Q: The target is a probable nicotinate-nucleotide adenylyltransferase from Sellimonas.

Target sequence: MKTGIMGGTFNPIHNGHLILAEHVMEEFGLDEIWFMPNGNPPHKRPEQTGIRTGDRLAMVKLAIEGIPRFFLQTYEAEKRTVSYSYGTMEHLREACPERTFYYIIGADSLFQVETWKHPERFLRSCTMIAAKREHRETDDALESQIRHLKERYKTVILFSRAPVFEVSSSKIREMVKRGEDIHHLVPPSVASYIYNHHLYREDIEVEQRNS

Starting nanobody sequence: AVQLQASGGGFVQPGGSLRLSCAASGFTFIVYLEGWFRQAPGKEREFVSAINRLWGRTYYADSVKGRFTISRDNSKNTVYLQMNSLRAEDTATYYCARFYPGYSSYNSVLGKDTVWGQGTQVTVSS

The two are predicted to dock like this:
């Protein structure tokens, strides 16, 4: 079974995440997509982040409800310890031997993956699918980076032709703070959740690790 | 690749009705919007209406609210635009599209992956 992993903070999840996942699933013949939110940083309280892990999980669950073959994976979000991608993927590979995992990352993260903890173990534990987030027309640079990683780590990296969806969670949070309509950028149930729970209405310090 | 076939245009008197159809073939992604734009001679293409396949949420330009109704038949992979109380200013070539909106409104089609159908002419004349 070919299983794609959409990792990230999802603060909030938006239509760009869903569109990317659909394109990758069709493009590479994946059987399912697991949306895997990260947990809260262990050294920060909810008021410092402005959103609870439970809210992010609830919004992902709402966003994927009714979409065939999209599933919520809570492994990282339910852990009380820091999760590193290499450890997560090694765990999932061991726990689910019938699955082949494809890790979906933004193209810009491909230039930073070597700074992650144990990048050689991460790259060995799954196939990567690189997707563009914003086109600065660095296809040559991106292809060169992929070639470098393949040569150094003897790994498989696929490049997705999914379209760039120029919406980010940080822009959505900014729009909500200003009272702007977001119903066209997120699933209706996610918009309702943000509204009913008064999320993103206050100035806070927010970690920006997804989008 | 997805292809869109628009039909149902025609000639009608003011106050009359028409129903447009947009049939999709090929793989259709369920998160995108599907809908209608129109272009009168010498004017820019403008948004008319859209619907989302999964959530069924509908969207209308102010100029058509209350007169036009968009709907979808998922089994036929077809979007319909019921146009009632037609006016001379509704005269245009109508295009169906699969698209996603930009930050500012549903009036903009911003994605490179927008798919357009061939136009169907609607003429409202006394």
């Amino acid at each position: 079974m070919k299983t794609g992993i959409m990792g990230g903070t999802f603060n909030p999840i938006h239509n760009g995440h869903l569109i990317l996942a659909e394109h990758v699933m069709e493009e590479f013949g994946l059987d399912e997509i697991w949306f895997m939110p990260n947990g809260n940083p262990p050294h920060k309280r909810p008021e410092q982040t402005g959103i609870r892990t439970g809210d992010r999980l609830a919004m992902v669950k709402l966003a994927i409800e009714g979409i065939p073959r999209f599933f919520l994976q809570t492994y990282e979000a339910e852990k009380r310890t820091v999760s590193y991608s290499y450890g997560t993927m090694e765990h999932l590979r061991e726990a689910c031997p019938e699955r082949t995992f494809y890790y979906i990352i933004g193209a810009d993260s491909l230039f930073q993956v070597e700074t992650w903890k144990h990048p050689e173990r991460f790259l060995r534990s799954c196939t990567m699918i690189a997707a563009k987030r914003e086109h600065r027309e660095t296809d040559d640079a991106l292809e060169s980076q992929i070639r470098h990683l393949k040569e150094r780590y003897k790994t498989v990296i696929l490049f997705s032709r999914a379209p760039v969806f120029e919406v980010s969670s940080s822009k959505i949070r900014e729009m909500v703070k200003r009272g702007e309509d977001i119903h066209h950028l997120v699933p209706p149930s996610v918009a309702s959740y943000i509204y009913n729970h008064h999320l993103y209405r206050e100035d806070i310090e927010v970690e920006q690790r997804n989008s | 690749a997805v292809q869109l076939q628009a039909s149902g245009g025609g000639f009608v008197q003011p106050g009359g009705s028409l129903r447009l159809s947009c049939a999709a073939s090929g793989f259709t992604f369920i998160v995108y919007l599907e809908g209608w734009f129109r272009q009168a001679p010498g004017k820019e293409r403008e948004f008319v209406s859209a619907i989302n396949r999964l959530w069924g949420r509908t969207y209308y330009a102010d100029s058509v609210k209350g007169r036009f109704t968009i709907s979808r038949d998922n089994s036929k992979n077809t979007v319909y635009l019921q146009m009632n109380s037609l006016r001379a200013e509704d005269t245009a070539t109508y295009y169906c599209a699969r698209f996603y909106p930009g930050y500012s409104s549903y009036n903009s089609v911003l994605g490179k992956d927008t798919v357009w159908g061939q136009g169907t002419q609607v003429t409202v004349s006394s």

A: Every structure and every effect on binding discussed here is a computer prediction, not a measurement.

Q: The first mutant is F29->K + Y103->F. What do those binder residues touch, and how does it fare?

A: F29, in CDR1, rests against target E22 and H23. Y103, in CDR3, lies against target E166, V167, K171, M175 and L185, hydrogen-bonds to the backbone of E166 and S168, and bonds to H184 through its own backbone. The mutant is a large predicted loss, so the starting design remains the parent. No reliable pose emerges, leaving the new contacts unknown, and neither mutation can be blamed alone.

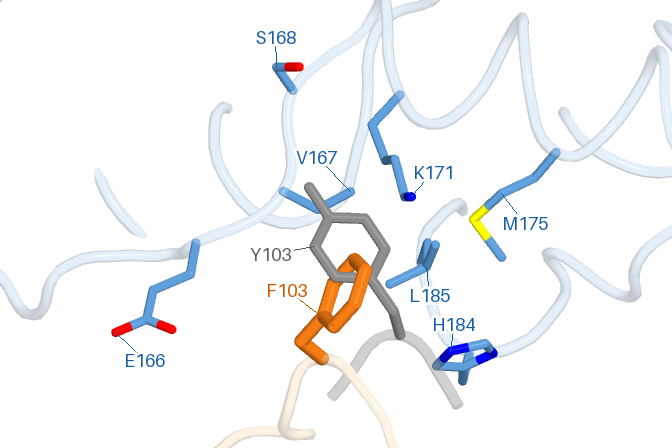
Y103->F is shown with the old side chain in gray, the new one in orange, and target E166, V167, S168, K171, M175, H184 and L185 in blue. In every panel, a dashed line is a polar contact in that particular model; the discussion ignores those that don't recur across predictions.

Q: What about I30->L, in CDR1?

A: I30 touches target I67, and its backbone hydrogen-bonds to target E22. The mutant is superior by the score and becomes the parent. Leucine keeps the backbone bond but does not pack against I67 in this model, so the contacts do not explain the gain.

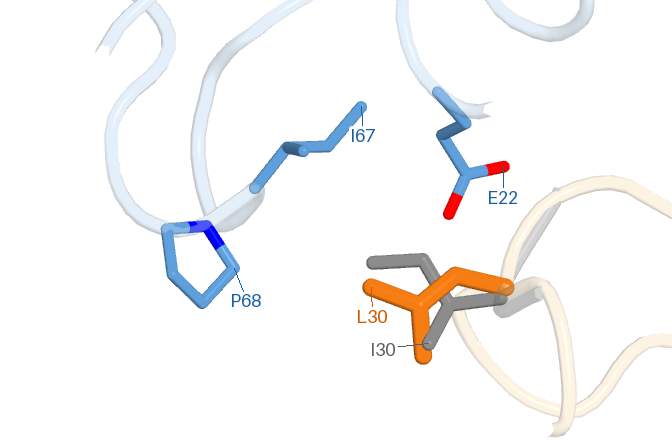
I30->L is shown beside target E22, I67 and P68.

Q: How does Y106->F do?

A: Y106, in CDR3, leans on H184 in a target loop. The mutation is predicted to stabilize the complex and is carried forward. Phenylalanine keeps that contact, although binder Y103 stops packing against target E166. The ring is probably the useful part, and dropping the hydroxyl may spare the cost of partly burying a polar group.

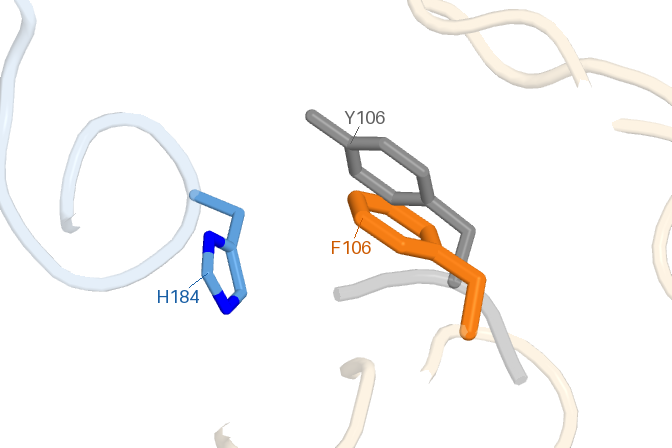
Y106->F is shown next to target H184.

Q: And F106->N, at the same position?

A: The parent's F106 sits against target H184. This mutant is far inferior by the score, so phenylalanine stays. Asparagine finds no lasting contact, and binder Y59 loses both its packing on target H184 and its hydrogen bond to the backbone of target H183. An aromatic ring at 106 seems to support this whole patch.

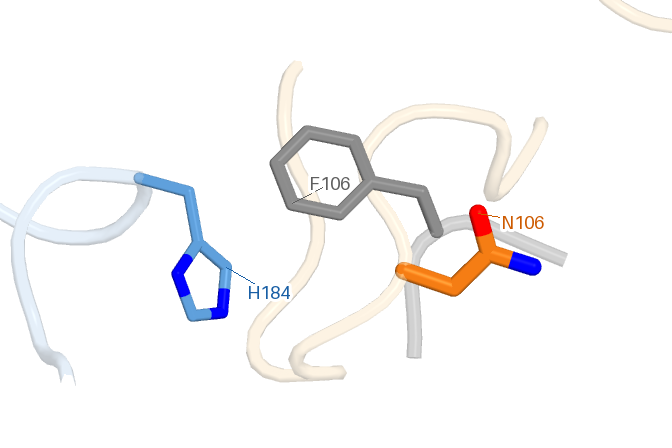
F106->N is shown with target H184.

Q: What happens with Y103->D?

A: Y103 reaches target V167, K171, M175 and L185, with hydrogen bonds to E166, S168 and H184. The result is a predicted loss, and the parent stands. Aspartate only grazes target H184. Binder Y59 also comes away from H184, while binder R57 gains target P188. A short, charged side chain probably cannot fill the largely nonpolar space that the ring occupies.

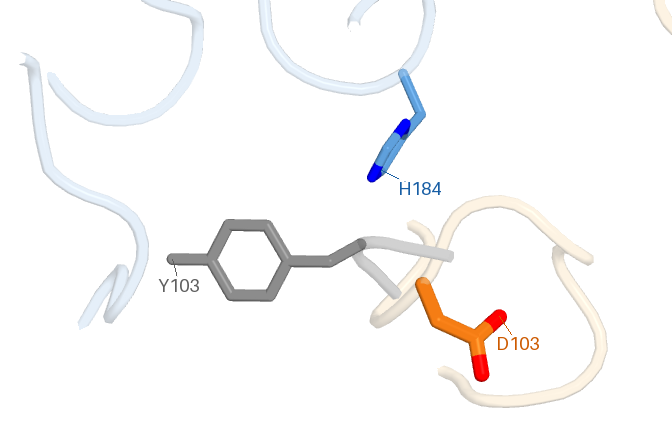
Y103->D is shown near target H184, with the old binder overlaid on the new pose.

Q: What does P101->A do?

A: P101, in CDR3, contacts target H184. The score is essentially unchanged, and proline is retained. Alanine just brushes target H184 and L185, while binder R57 picks up target P188 and binder Y103 regains packing on target E166. Either the proline contact contributes little or those adjustments make up for it.

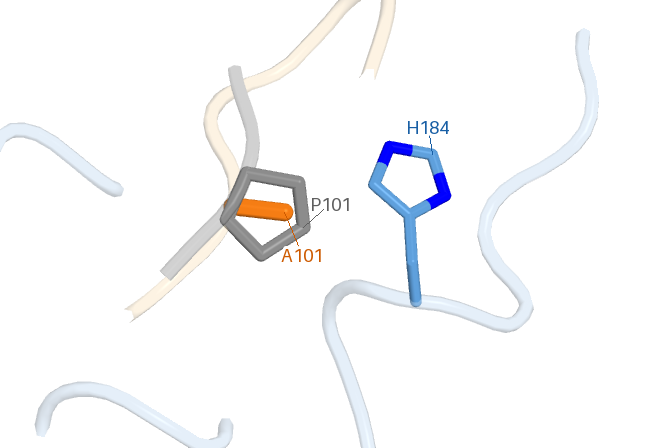
P101->A is shown beside target H184.

Q: How about F29->H + P101->Y?

A: F29 lies on target E22 and H23, and P101 on target H184. The pair is predicted to destabilize the complex greatly and is dropped. Histidine keeps the old partners and hydrogen-bonds to target E26, as does binder T28. Tyrosine packs against H184, but binder F106 loses its place there. The larger residue at 101 may crowd out that ring, though the effects of the two mutations cannot be separated.

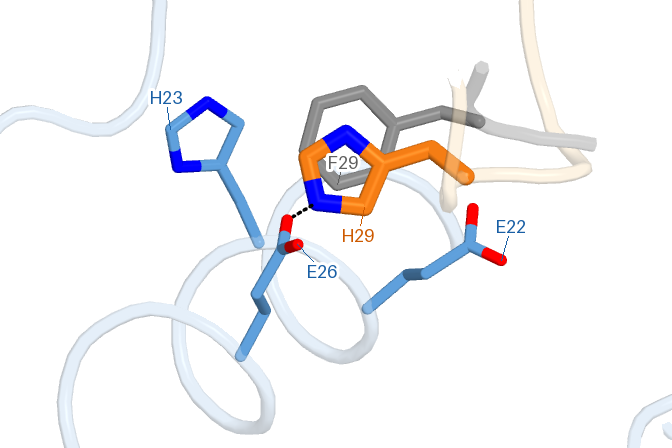
F29->H is shown with target E22, H23 and E26.

Q: And F29->R by itself?

A: F29 covers E22 and H23 on a target helix. The mutant is inferior by the score, so the parent is unchanged. Arginine still touches both, adding a hydrogen bond to H23 and a salt bridge with target E26. However, binder V31 loses target I19, and binder W55 loses target N15. The new polar bonds, which must compete with water, may not repay the lost packing.

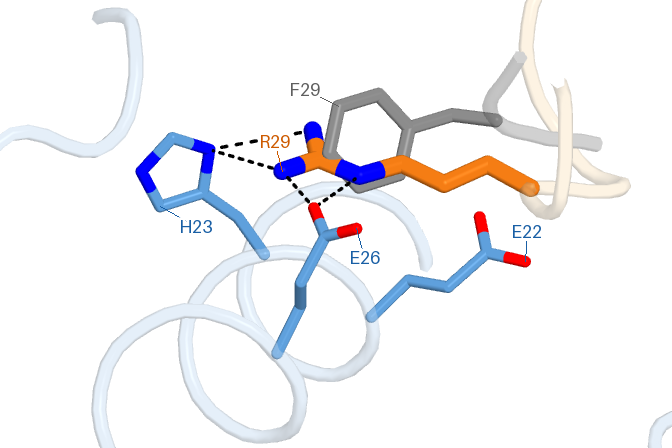
F29->R is shown against target E22, H23 and E26.

Q: In CDR2, what comes of W55->D?

A: W55 spans target N15, L18, P187 and P188. Replacing it brings a large predicted loss, and tryptophan stays. Aspartate holds only P188, which binder R57 now touches too. Leucine and proline offer a greasy surface, probably a poor match for a small carboxylate.

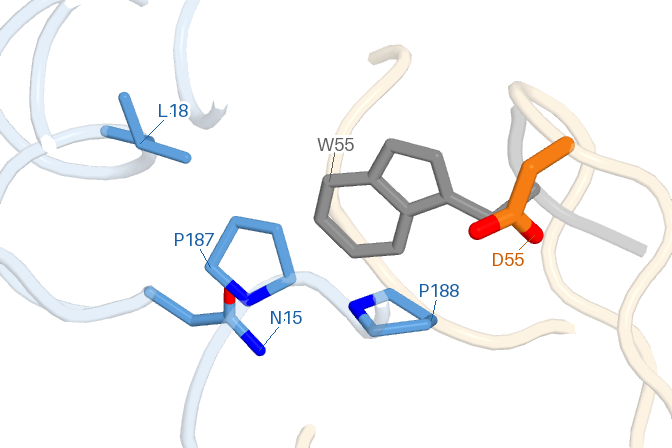
W55->D is shown among target N15, L18, P187 and P188.

Q: How does Y100->V compare with the parent?

A: In the parent, Y100 of CDR3 packs against target N15, I19, V167 and L185 and hydrogen-bonds to the backbone of H184 and L185. The mutation gives a predicted gain, making this the new parent. Valine trades all of those contacts for packing on target F165. The contacts alone do not explain the result, though a compact nonpolar residue may let the loop settle with less strain.

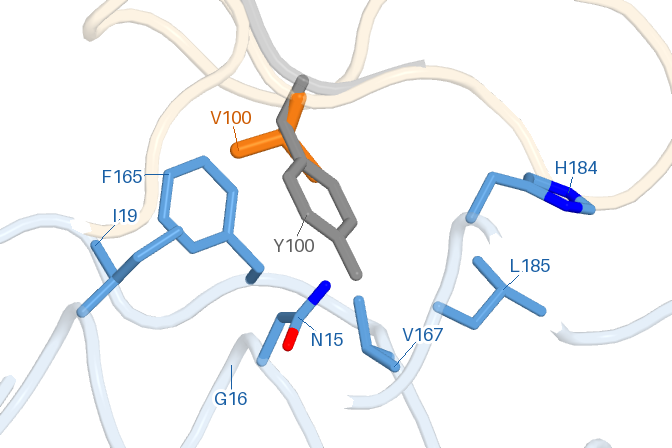
Y100->V is shown with target N15, G16, I19, F165, V167, H184 and L185.

Q: What about F29->G?

A: F29 still rests on target E22 and H23. The mutant is about level with the parent by the score and is not adopted. Glycine scarcely reaches E22, but binder F27 now packs against both E22 and H23. The neighboring ring appears to stand in for the missing one.

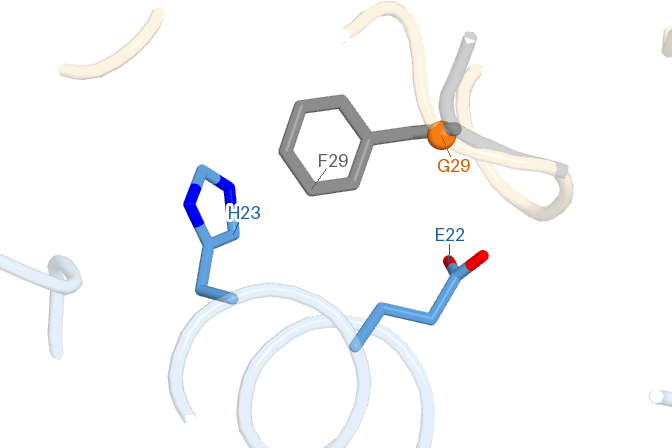
F29->G is shown beside target E22 and H23.

Q: What is the outcome of L30->H + K112->E?

A: L30 bonds to target E22 through its backbone, and K112, in CDR3, only skims target E134. Together the mutations are predicted to destabilize the complex, so neither is kept. Histidine retains the backbone bond, adds a hydrogen bond to E22, and packs on E22 and target P68. Glutamate grazes target V164. Meanwhile, binder V31 loses its backbone bond to E22, and binder Y32 its packing on target H23. CDR1 may be seated less well, but either mutation could be responsible.

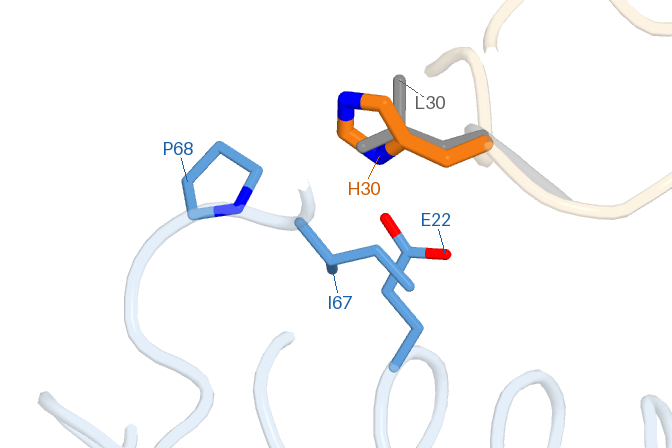
L30->H is shown with target E22, I67 and P68.

Q: And F27->H + Y103->H?

A: F27, in CDR1, touches target E26. Y103 sits among target V167, K171, M175 and L185, bonding to E166, S168 and H184. The prediction is neutral, and the parent stays. Binder H27 packs against E26 and hydrogen-bonds to it. Binder H103 keeps the tyrosine's contacts except the bond to E166. Another polar ring therefore seems workable at 103, although the change at 27 could mask a cost.

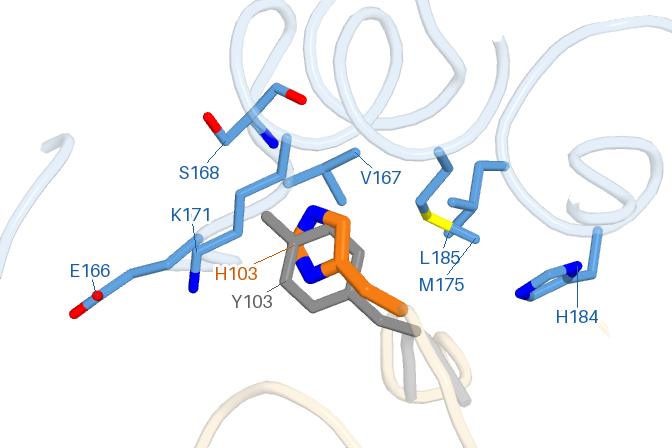
Y103->H is shown among target E166, V167, S168, K171, M175, H184 and L185.

Q: How does W55->Y fare?

A: W55 bridges target N15 and L18 on one side and P187 and P188 on the other. Tyrosine is inferior by the score and is not carried forward. It keeps the prolines but loses N15 and L18. Taken with the aspartate mutant, this suggests that the site favors the full breadth of tryptophan's fused rings.

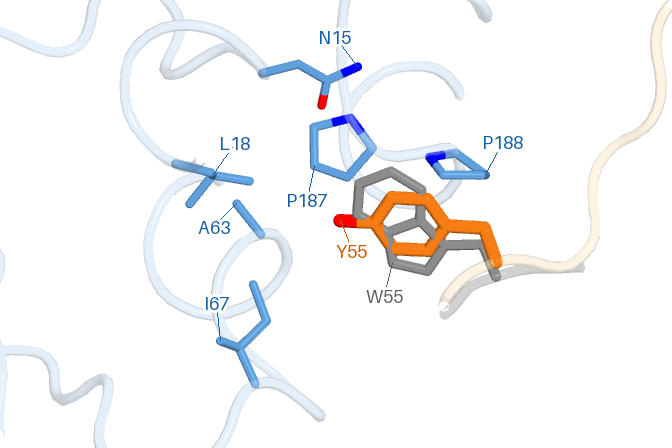
W55->Y is shown with target N15, L18, A63, I67, P187 and P188.

Q: What does F29->L give?

A: F29 packs against target E22 and H23. The change is a predicted loss, so phenylalanine remains. Leucine touches the same residues, and the contacts offer no clear explanation. Perhaps it fits less well than a flat ring while still keeping binder F27 from moving in, as it does with glycine.

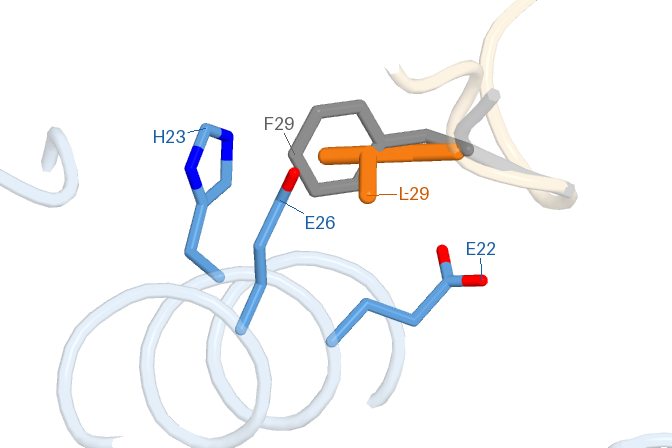
F29->L is shown beside target E22, H23 and E26.

Q: What happens with Y59->K + F106->S?

A: Y59, in CDR2, lies against target H183 and H184 and hydrogen-bonds to the H183 backbone. F106 also meets H184. This mutant is far inferior by the score, and both aromatics are retained. Neither lysine nor serine holds a steady contact, and binder W55 loses target N15. Stripping the rings from these histidines is the likely cause, though the share due to position 59 is unknown.

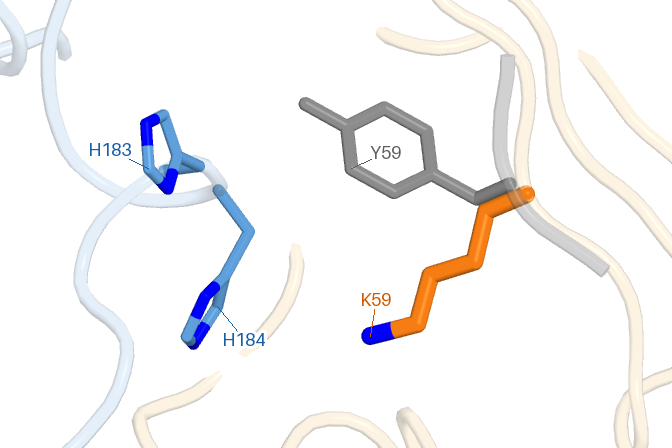
Y59->K is shown next to target H183 and H184.

Q: How about G102->H, in CDR3?

A: G102 hydrogen-bonds to target H184 through its backbone. The mutation is predicted to destabilize the complex severely, so glycine stays. Histidine gives up that bond, instead packing on target F165 and E166 and bonding to the E166 backbone. Next door, binder Y103 loses target M175 and L185. A bulky side chain here probably reshapes the loop and partly unseats the tyrosine.

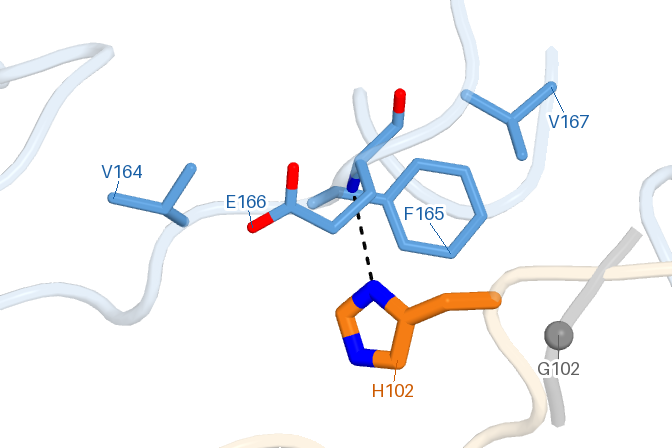
G102->H is shown with target V164, F165, E166 and V167.

Q: What comes of F27->K + G111->M?

A: F27 rests on target E26, while G111, in CDR3, makes only glancing contact with target E134 and F165. The pair yields a predicted gain and becomes the parent. Lysine stays against E26, with no salt bridge modelled, and methionine packs on target P163 and F165. Binder L110 gains a backbone-to-backbone hydrogen bond with target E166 and takes over target V167 from binder Y103. Binder F29 adds target E26, and binder D113 leaves target F165. Better nonpolar coverage of this target loop may help, as may a positive charge near E26, but neither mutation is tested alone.

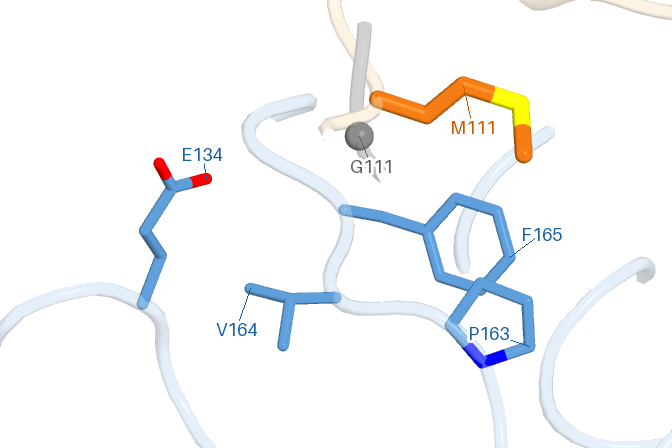
G111->M is shown beside target E134, P163, V164 and F165.

Q: Which design ranks highest overall?

A: The one carrying F27->K + I30->L + Y100->V + Y106->F + G111->M. It is far superior to the start by the score, and its interface is predicted with confidence.

Its sequence is: AVQLQASGGGFVQPGGSLRLSCAASGKTFLVYLEGWFRQAPGKEREFVSAINRLWGRTYYADSVKGRFTISRDNSKNTVYLQMNSLRAEDTATYYCARFVPGYSSFNSVLMKDTVWGQGTQVTVSS

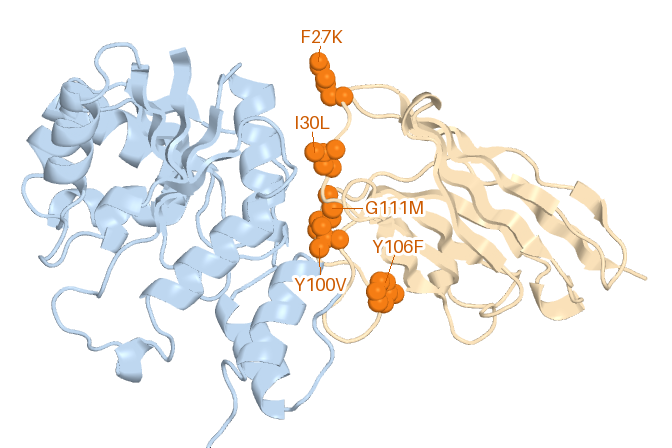
The whole final complex is shown with the target in pale blue, the binder in pale orange, and side chains that differ from the start as orange spheres.

Q: What does this target want from a binder?

A: The predictions favor aromatic rings at several anchor points. Tryptophan suits binder position 55, reaching from target N15 and L18 to P187 and P188. Phenylalanine is preferred at 106, joining binder Y59 around target H184. Position 103 favors a ring that can hydrogen-bond, tyrosine or possibly histidine, beside target K171, M175 and L185, with glycine preceding it at 102.

Near target F165, the predictions favor nonpolar side chains: valine at binder position 100, and methionine at 111 when paired with lysine at 27. In CDR1, leucine is preferred at 30, where the backbone bonds to target E22. Phenylalanine does well at 29, and glycine matches it in a parent that has F27 to fill in. Position 101 tolerates alanine.

The predictions argue against aspartate at 55 or 103, a smaller ring at 55, small polar residues at 106, histidine at 102, and arginine or leucine at 29. They also caution against adding polar bonds to target E22 or E26 at the expense of existing packing.